# Fitting a helical minibinder to a carrier domain

The target, a carrier domain-containing protein, posed a problem of mixed chemistry. On its largely helical site, hydrophobic side chains lay among acids and bases, so the 88-residue minibinder had to cover greasy surface without stranding a charge. All structures and outcomes here were computed, and none was tested experimentally.

Target sequence: MRVSTEELAVLWKEMLGDEADLNTGFIANGGDSLKAVLLADRIFKLTGQELDYLEILEAPDAATLFRTVLAGGRD

Starting binder: SMTQREQIVDAVKYGSPRMIKRVLKAAFLFFASVARHMSKDKAEEIYKKLEELLDEFEDKIKNTEDEEVKKEFGEKIADVVEEIAAFR

Modelled complex:
């Protein structure tokens, strides 16, 4: 399933709040393990991709995470 | 826009056993990050609730496809998460 950066940004802000910064990491925006698992579930429902929630916690910014998701979806 | 309660319930209601177990483990980790703000008695109480949820998952939830049963389980998880969040 194809997904857009805009759809992923909506999910990011849904988890972290409308004022969440796309240029900092998930934890820096107030994320935690629970929110990471829930975001992974939402990404799975949107794309069919099983994302490890640790990849969400460890991503340095939203763009890095989105690149991982978009790269996995191009097939 | 979904609330965190709704996100937890949705993830559990429609989730595979693997996803549901991940949600439970994440709740334990969230508890661990907040527990230093609780009295010893409160932390033991909440930890016991989390253990009971894990037991219910292993004994019942992982083996059912009944979405209403899973939804009710998700609501129990959300209840405990909200208790933990009050100490954040």
């Amino acid at each position: 399933m194809r997904v857009s950066t805009e759809e992923l940004a909506v999910l990011w802000k849904e988890m972290l709040g409308d004022e969440a910064d796309l240029n900092t990491g998930f934890i820096a925006n107030g994320g935690d393990s629970l929110k990471a698992v829930l975001l992974a579930d939402r990404i799975f429902k949107l794309t069919g991709q099983e994302l490890d929630y640790l990849e969400i916690l460890e991503a340095p910014d939203a763009a890095t995470l989105f690149r991982t998701v978009l790269a996995g979806g191009r097939d | 826009s979904m609330t965190q309660r709704e996100q937890i319930v949705d993830a559990v209601k429609y989730g595979s056993p693997r996803m549901i177990k991940r949600v439970l483990k994440a709740a334990f980790l969230f508890f661990a990050s907040v527990a230093r703000h609780m009295s010893k008695d409160k932390a033991e109480e909440i930890y016991k609730k989390l253990e009971e949820l894990l037991d219910e998952f292993e004994d019942k939830i992982k083996n059912t496809e009944d979405e209403e049963v899973k939804k009710e389980f998700g609501e129990k998880i959300a209840d405990v998460v909200e208790e933990i969040a009050a100490f954040r």

Each step made one or more swaps in the template, the best design up to that point, and was judged against it.

## 1. A11F + F30W

With A11F + F30W applied, predicted binding was greatly reduced. Binder A11, in helix 1, had rested against target D41, while F30, in helix 2, had only grazed target D32. The variant could not be placed reliably. A phenyl ring may have been too large for the alanine's space, but the swaps were not tested separately.

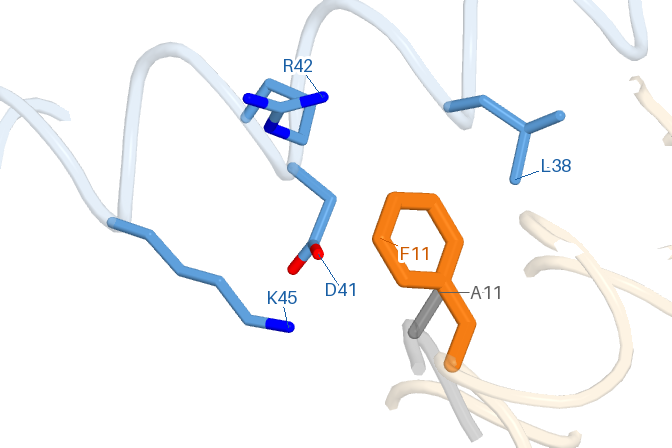
A11F beside target L38, D41, R42 and K45, with the old side chain gray, the new one orange and the target's residues blue. Only one of the repeated predictions is pictured each time, with dashes for its possible hydrogen bonds; the description keeps to bonds found in a majority of the models.

## 2. Q7L + R18E

Predicted binding deteriorated after Q7L + R18E. Binder Q7, in helix 1, had lain against target M15 and L38, and R18, in helix 2, had formed a salt bridge with target E50. No dependable complex emerged. Facing E50 with another acid plausibly hurt, although the leucine may have contributed.

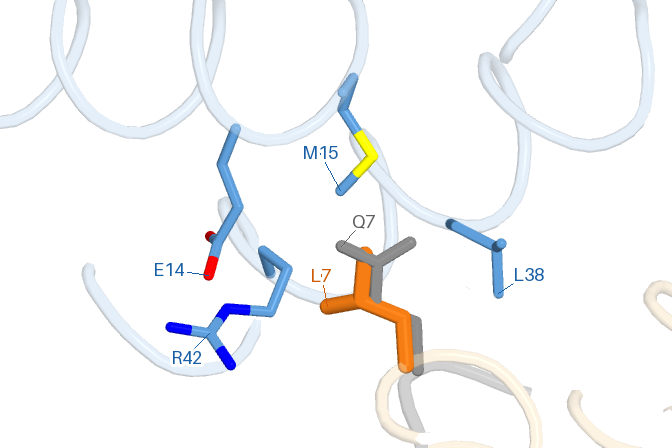
Q7L with target E14, M15, L38 and R42.

## 3. D10V + A26V

For D10V + A26V, the computed verdict was strongly unfavorable. Binder D10, in helix 1, had sat near the like charge of target D41 but held target K45 through a salt bridge and a backbone hydrogen bond. A26, in helix 2, had nestled against target S33, L34 and V37. The variant's placement was uncertain, and either the missing acid or crowding at 26 could have been responsible.

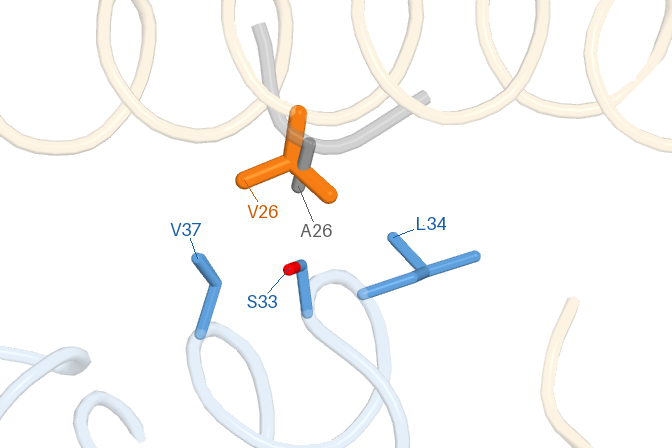
A26V with target S33, L34 and V37.

## 4. Q4H + V81E

According to the model, Q4H + V81E likely diminished binding severely. Binder Q4, in helix 1, had merely brushed target L34, K35 and L38, whereas V81, in helix 4, had pressed against L34. No reliable arrangement was found. A charge against that leucine was the likelier cause, though not an isolated one.

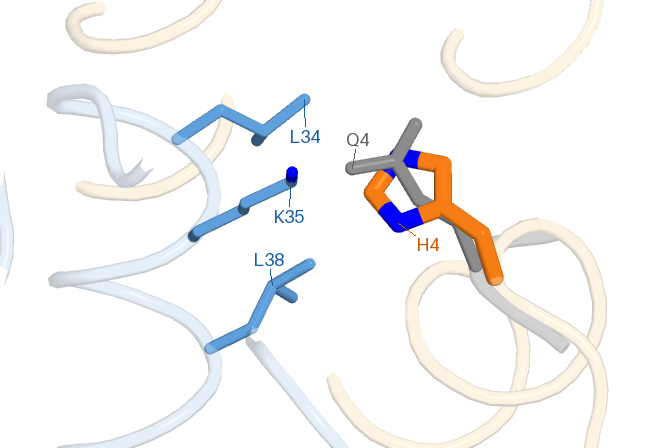
Q4H with target L34, K35 and L38, the variant laid onto the earlier design's pose.

## 5. Q7S

Given Q7S, expected binding dropped. This swap alone left the binder without a well-defined position on the target. Serine was probably too short to cover target M15 and L38 as glutamine had.

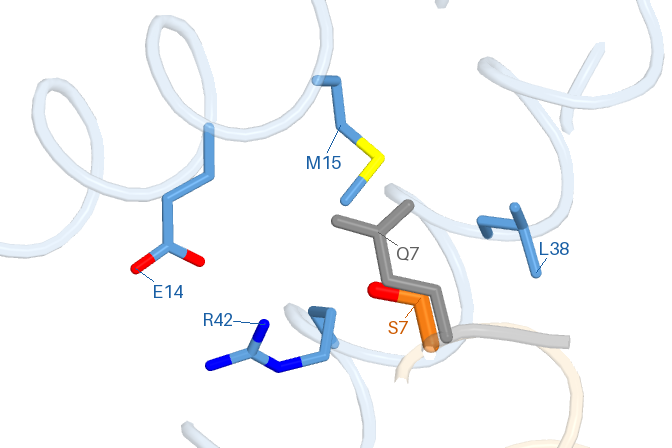
Q7S with target E14, M15, L38 and R42.

## 6. Q7I + M19E

With Q7I + M19E, modelled binding was much weaker. Binder Q7 had met target M15 and L38, and M19, in helix 2, had leaned on target D41. The new complex was too uncertain to read. Glutamate may have repelled D41, and the branched isoleucine may have fitted poorly at 7.

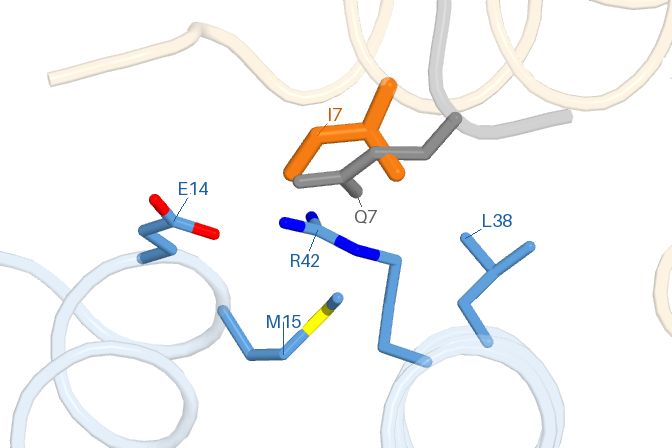
Q7I with target E14, M15, L38 and R42.

## 7. Q7F + A26G

Predicted binding remained comparable after Q7F + A26G. Binder F7 kept target M15 and L38 and also reached E14 and R42, while G26 retained only a light touch on target S33, L34 and V37. Elsewhere, binder D10 and R22 gained salt bridges to target R42 and E50, respectively, and binder L29 met target Y53. These gains may have offset the lost methyl group. The starting design remained the template.

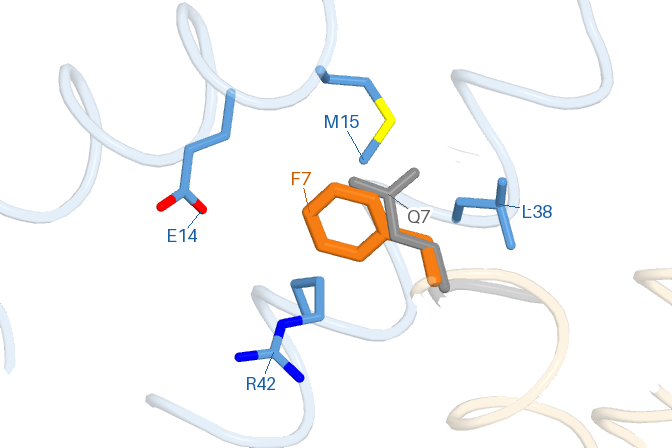
Q7F with target E14, M15, L38 and R42.

## 8. Y14W + M19Y

Looking at Y14W + M19Y, the predicted verdict was heavily unfavorable. Binder Y14, in helix 1, had skimmed target K45, and M19 had lain against target D41. The model could not settle on a complex. A rigid ring replacing flexible methionine may have crowded the interface, but the tryptophan could not be ruled out.

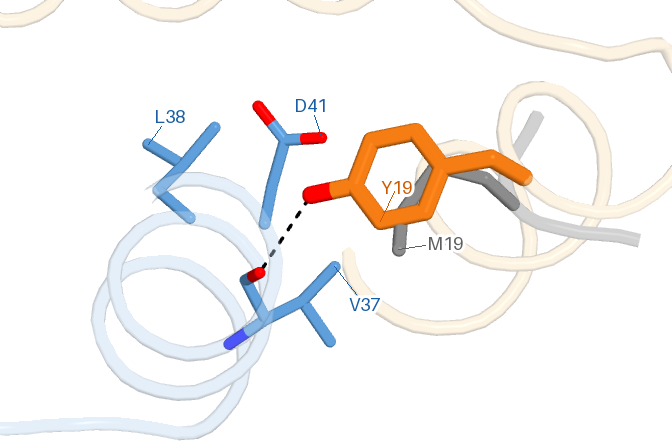
M19Y with target V37, L38 and D41.

## 9. R22A

By the model's account, R22A likely enhanced binding. Binder position 22, in helix 2, made only glancing contact with target V37 before and after, so the contacts did not explain the gain. Removing a long, charged side chain beside a hydrophobic residue may have helped. R22A entered the template.

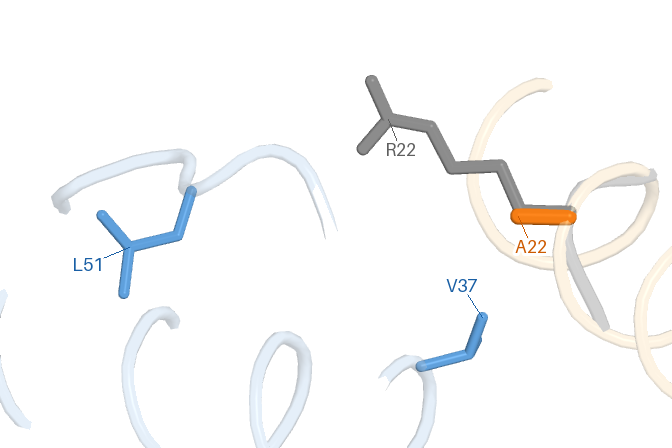
R22A with target V37 and L51.

## 10. Y14R

Modelled binding fell with Y14R. Binder R14 made closer contact with target K45 than tyrosine had, but brought positive charge up to positive charge. Repulsion presumably outweighed the added packing.

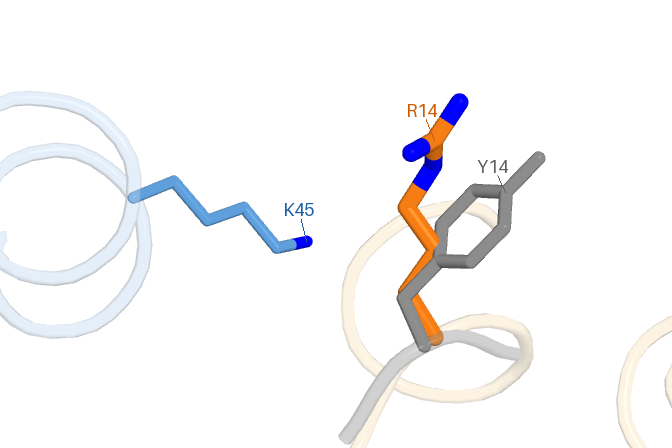
Y14R with target K45.

## 11. A27L

With A27L in place, predicted binding was enhanced. Binder A27, in helix 2, had made no consistent contact, and leucine only just reached target L34. More changed nearby: binder V23 settled against target V37, binder A26 gained a backbone hydrogen bond with target S33, and binder L29 met target Y53. The leucine may therefore have helped seat the whole helix. It was carried forward.

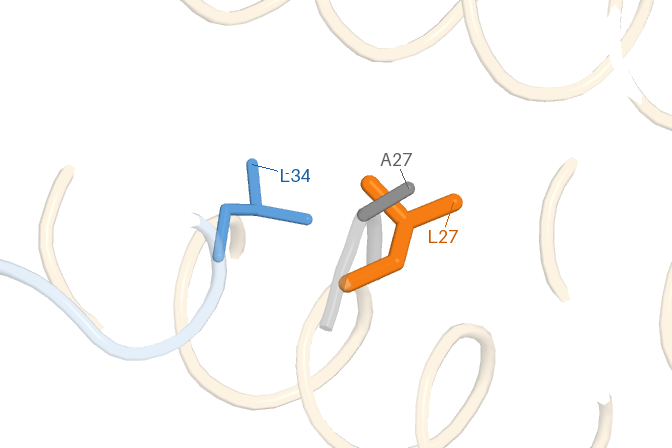
A27L with target L34.

## 12. F30M

Expected binding was about the same after F30M. In this template, binder F30 had covered target D32 and L34 and shared a backbone hydrogen bond with S33; methionine merely brushed L34. Binder A22 moved against target V37, but binder V23 and A26 lost their packing there, and A26 lost its bond to target S33. The contacts did not account for the level result, and F30 stayed.

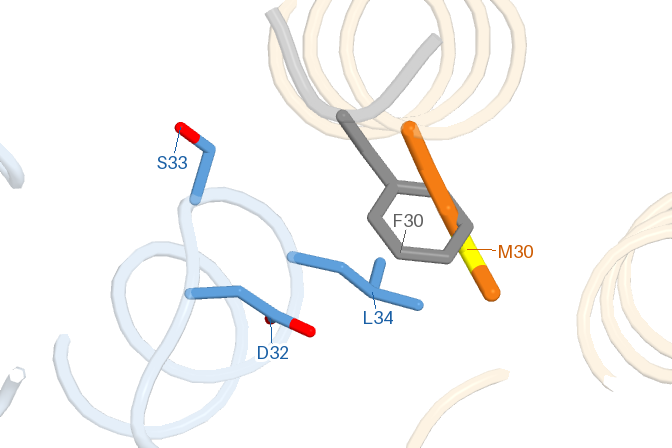
F30M with target D32, S33 and L34.

## 13. R18G + L27V

On R18G + L27V, the model's verdict was unfavorable. Glycine gave up the salt bridge to target E50, while valine, like leucine, only grazed target L34. Binder D10 gained a backbone hydrogen bond with target K45, but binder V23, L29 and F30 lost their respective links to target V37, Y53 and S33. Both new residues favor helices less than the old, so either could have loosened helix 2.

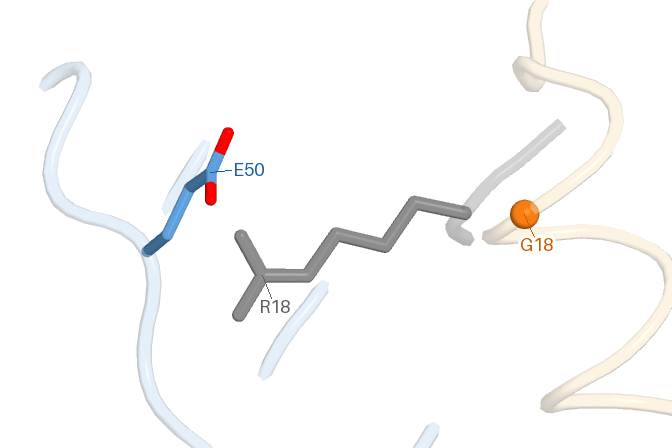
R18G with target E50.

## 14. Q4E + F30W

The model indicated that Q4E + F30W likely strengthened binding. Binder W30 kept phenylalanine's contacts with target D32, S33 and L34 and added a hydrogen bond to D32, presumably through its indole NH. Binder E4 still only skimmed target L34, K35 and L38, though its charge may have suited the lysine.

Binder D10 gained its backbone bond with target K45, while binder Q7, A26 and L29 lost packing against target M15, L34 and Y53, respectively. Neither swap could take sole credit, and both joined the template. Tryptophan's acceptance here pointed to A11F as the likelier problem in step 1.

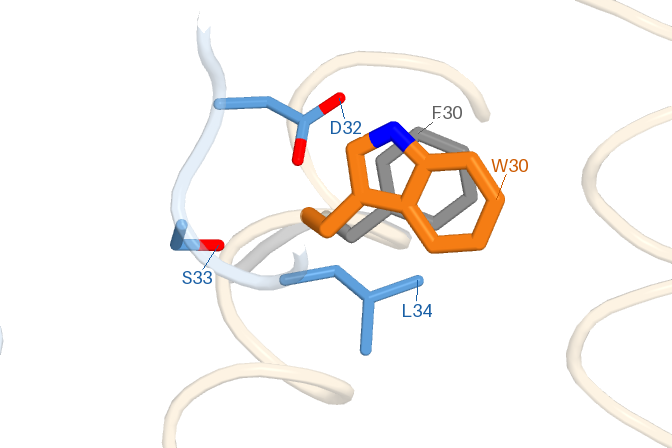
F30W with target D32, S33 and L34.

## 15. A11S + K25R

Given A11S + K25R, predicted binding declined. Binder S11 traded alanine's packing against target D41 for a hydrogen bond, and R25, in helix 2, lost lysine's faint contact with target Y53. Binder S1 reached target E14, but binder Q7 left target L38, D10 lost its backbone bond with target K45, and R18 lost its bridge to target E50. The new hydrogen bond apparently did not repay those losses.

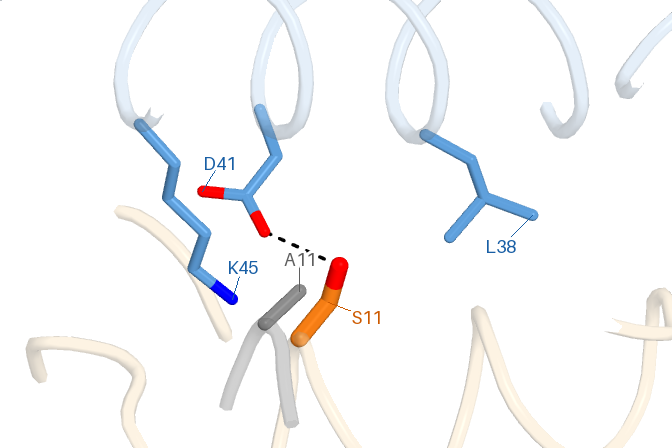
A11S with target L38, D41 and K45.

## 16. M19Q + K25D

With M19Q + K25D applied, binding was predicted to improve. Binder Q19 lay against target F44, where methionine had met D41, and D25 stayed in light contact with target Y53. Flexible and uncharged, glutamine may have suited this border between an acid and an aromatic ring better than the glutamate or tyrosine tried earlier. The aspartate's share was unknown, and both swaps were kept.

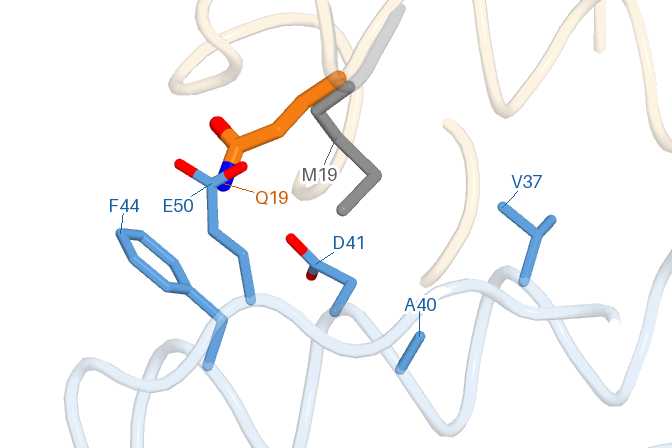
M19Q with target V37, A40, D41, F44 and E50.

## 17. V81F

Computed binding deteriorated sharply after V81F. Binder F81 still met target L34, but binder Q19 lost target F44. A change so far from the swap suggested that the larger ring had shifted the binder's helices or their seating.

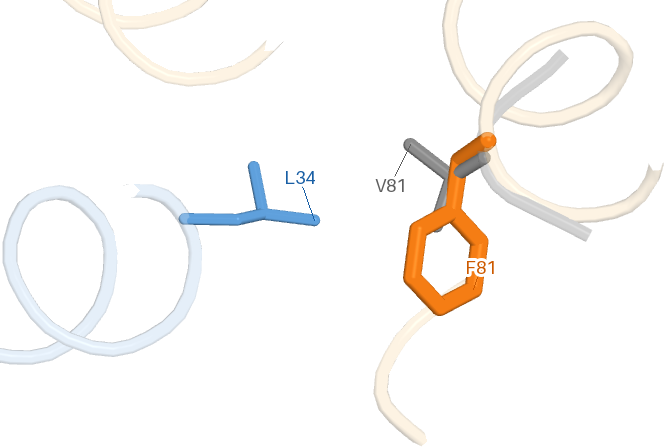
V81F with target L34.

## 18. A26I + V81I

For A26I + V81I, the predicted verdict was decidedly unfavorable. Binder A26 had fitted against target S33, V37 and Y53, with a backbone hydrogen bond to S33, and V81 had rested on target L34. No trustworthy complex remained. Both swaps added bulk where larger residues had already accompanied losses, so either could have caused crowding.

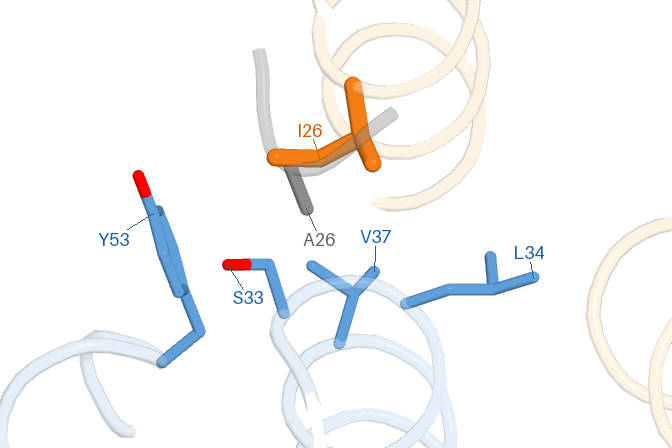
A26I with target S33, L34, V37 and Y53.

## The resulting design

The best design came from step 16 and carried Q4E + M19Q + R22A + K25D + A27L + F30W. Its predicted binding was far better than that of the start, and its interface was modelled with confidence.

Final binder: SMTEREQIVDAVKYGSPRQIKAVLDALFLWFASVARHMSKDKAEEIYKKLEELLDEFEDKIKNTEDEEVKKEFGEKIADVVEEIAAFR

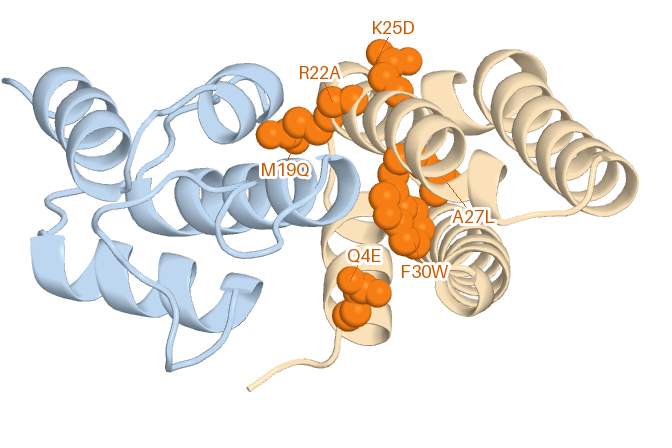
The final complex, with the target pale blue, the binder pale orange and the side chains that differ from the start as orange spheres.

## What this target wants

The predictions favored compact side chains at the close contacts: binder A11 against target D41, A26 against target S33, V37 and Y53, and V81 against target L34. Binder Q7 and I8 covered target L38, V23 met target V37, and L29 met target S33. Larger residues had a place near the end of helix 2, with leucine at 27 and tryptophan at 30, the latter pairing with target D32.

The favored designs also kept an acid at binder position 10 for target K45, a base at 18 for target E50, and alanine at 22. Neutral Q19 beside target F44 came with D25, and E4 with W30, so their individual worth remained open.

The predictions argued most directly against serine at binder position 7, positive charge at 14 and an aromatic ring at 81. Paired swaps also cautioned against extra bulk at 11 or 26, an acid at 19 or 81, and giving up the salt bridges to target K45 and E50.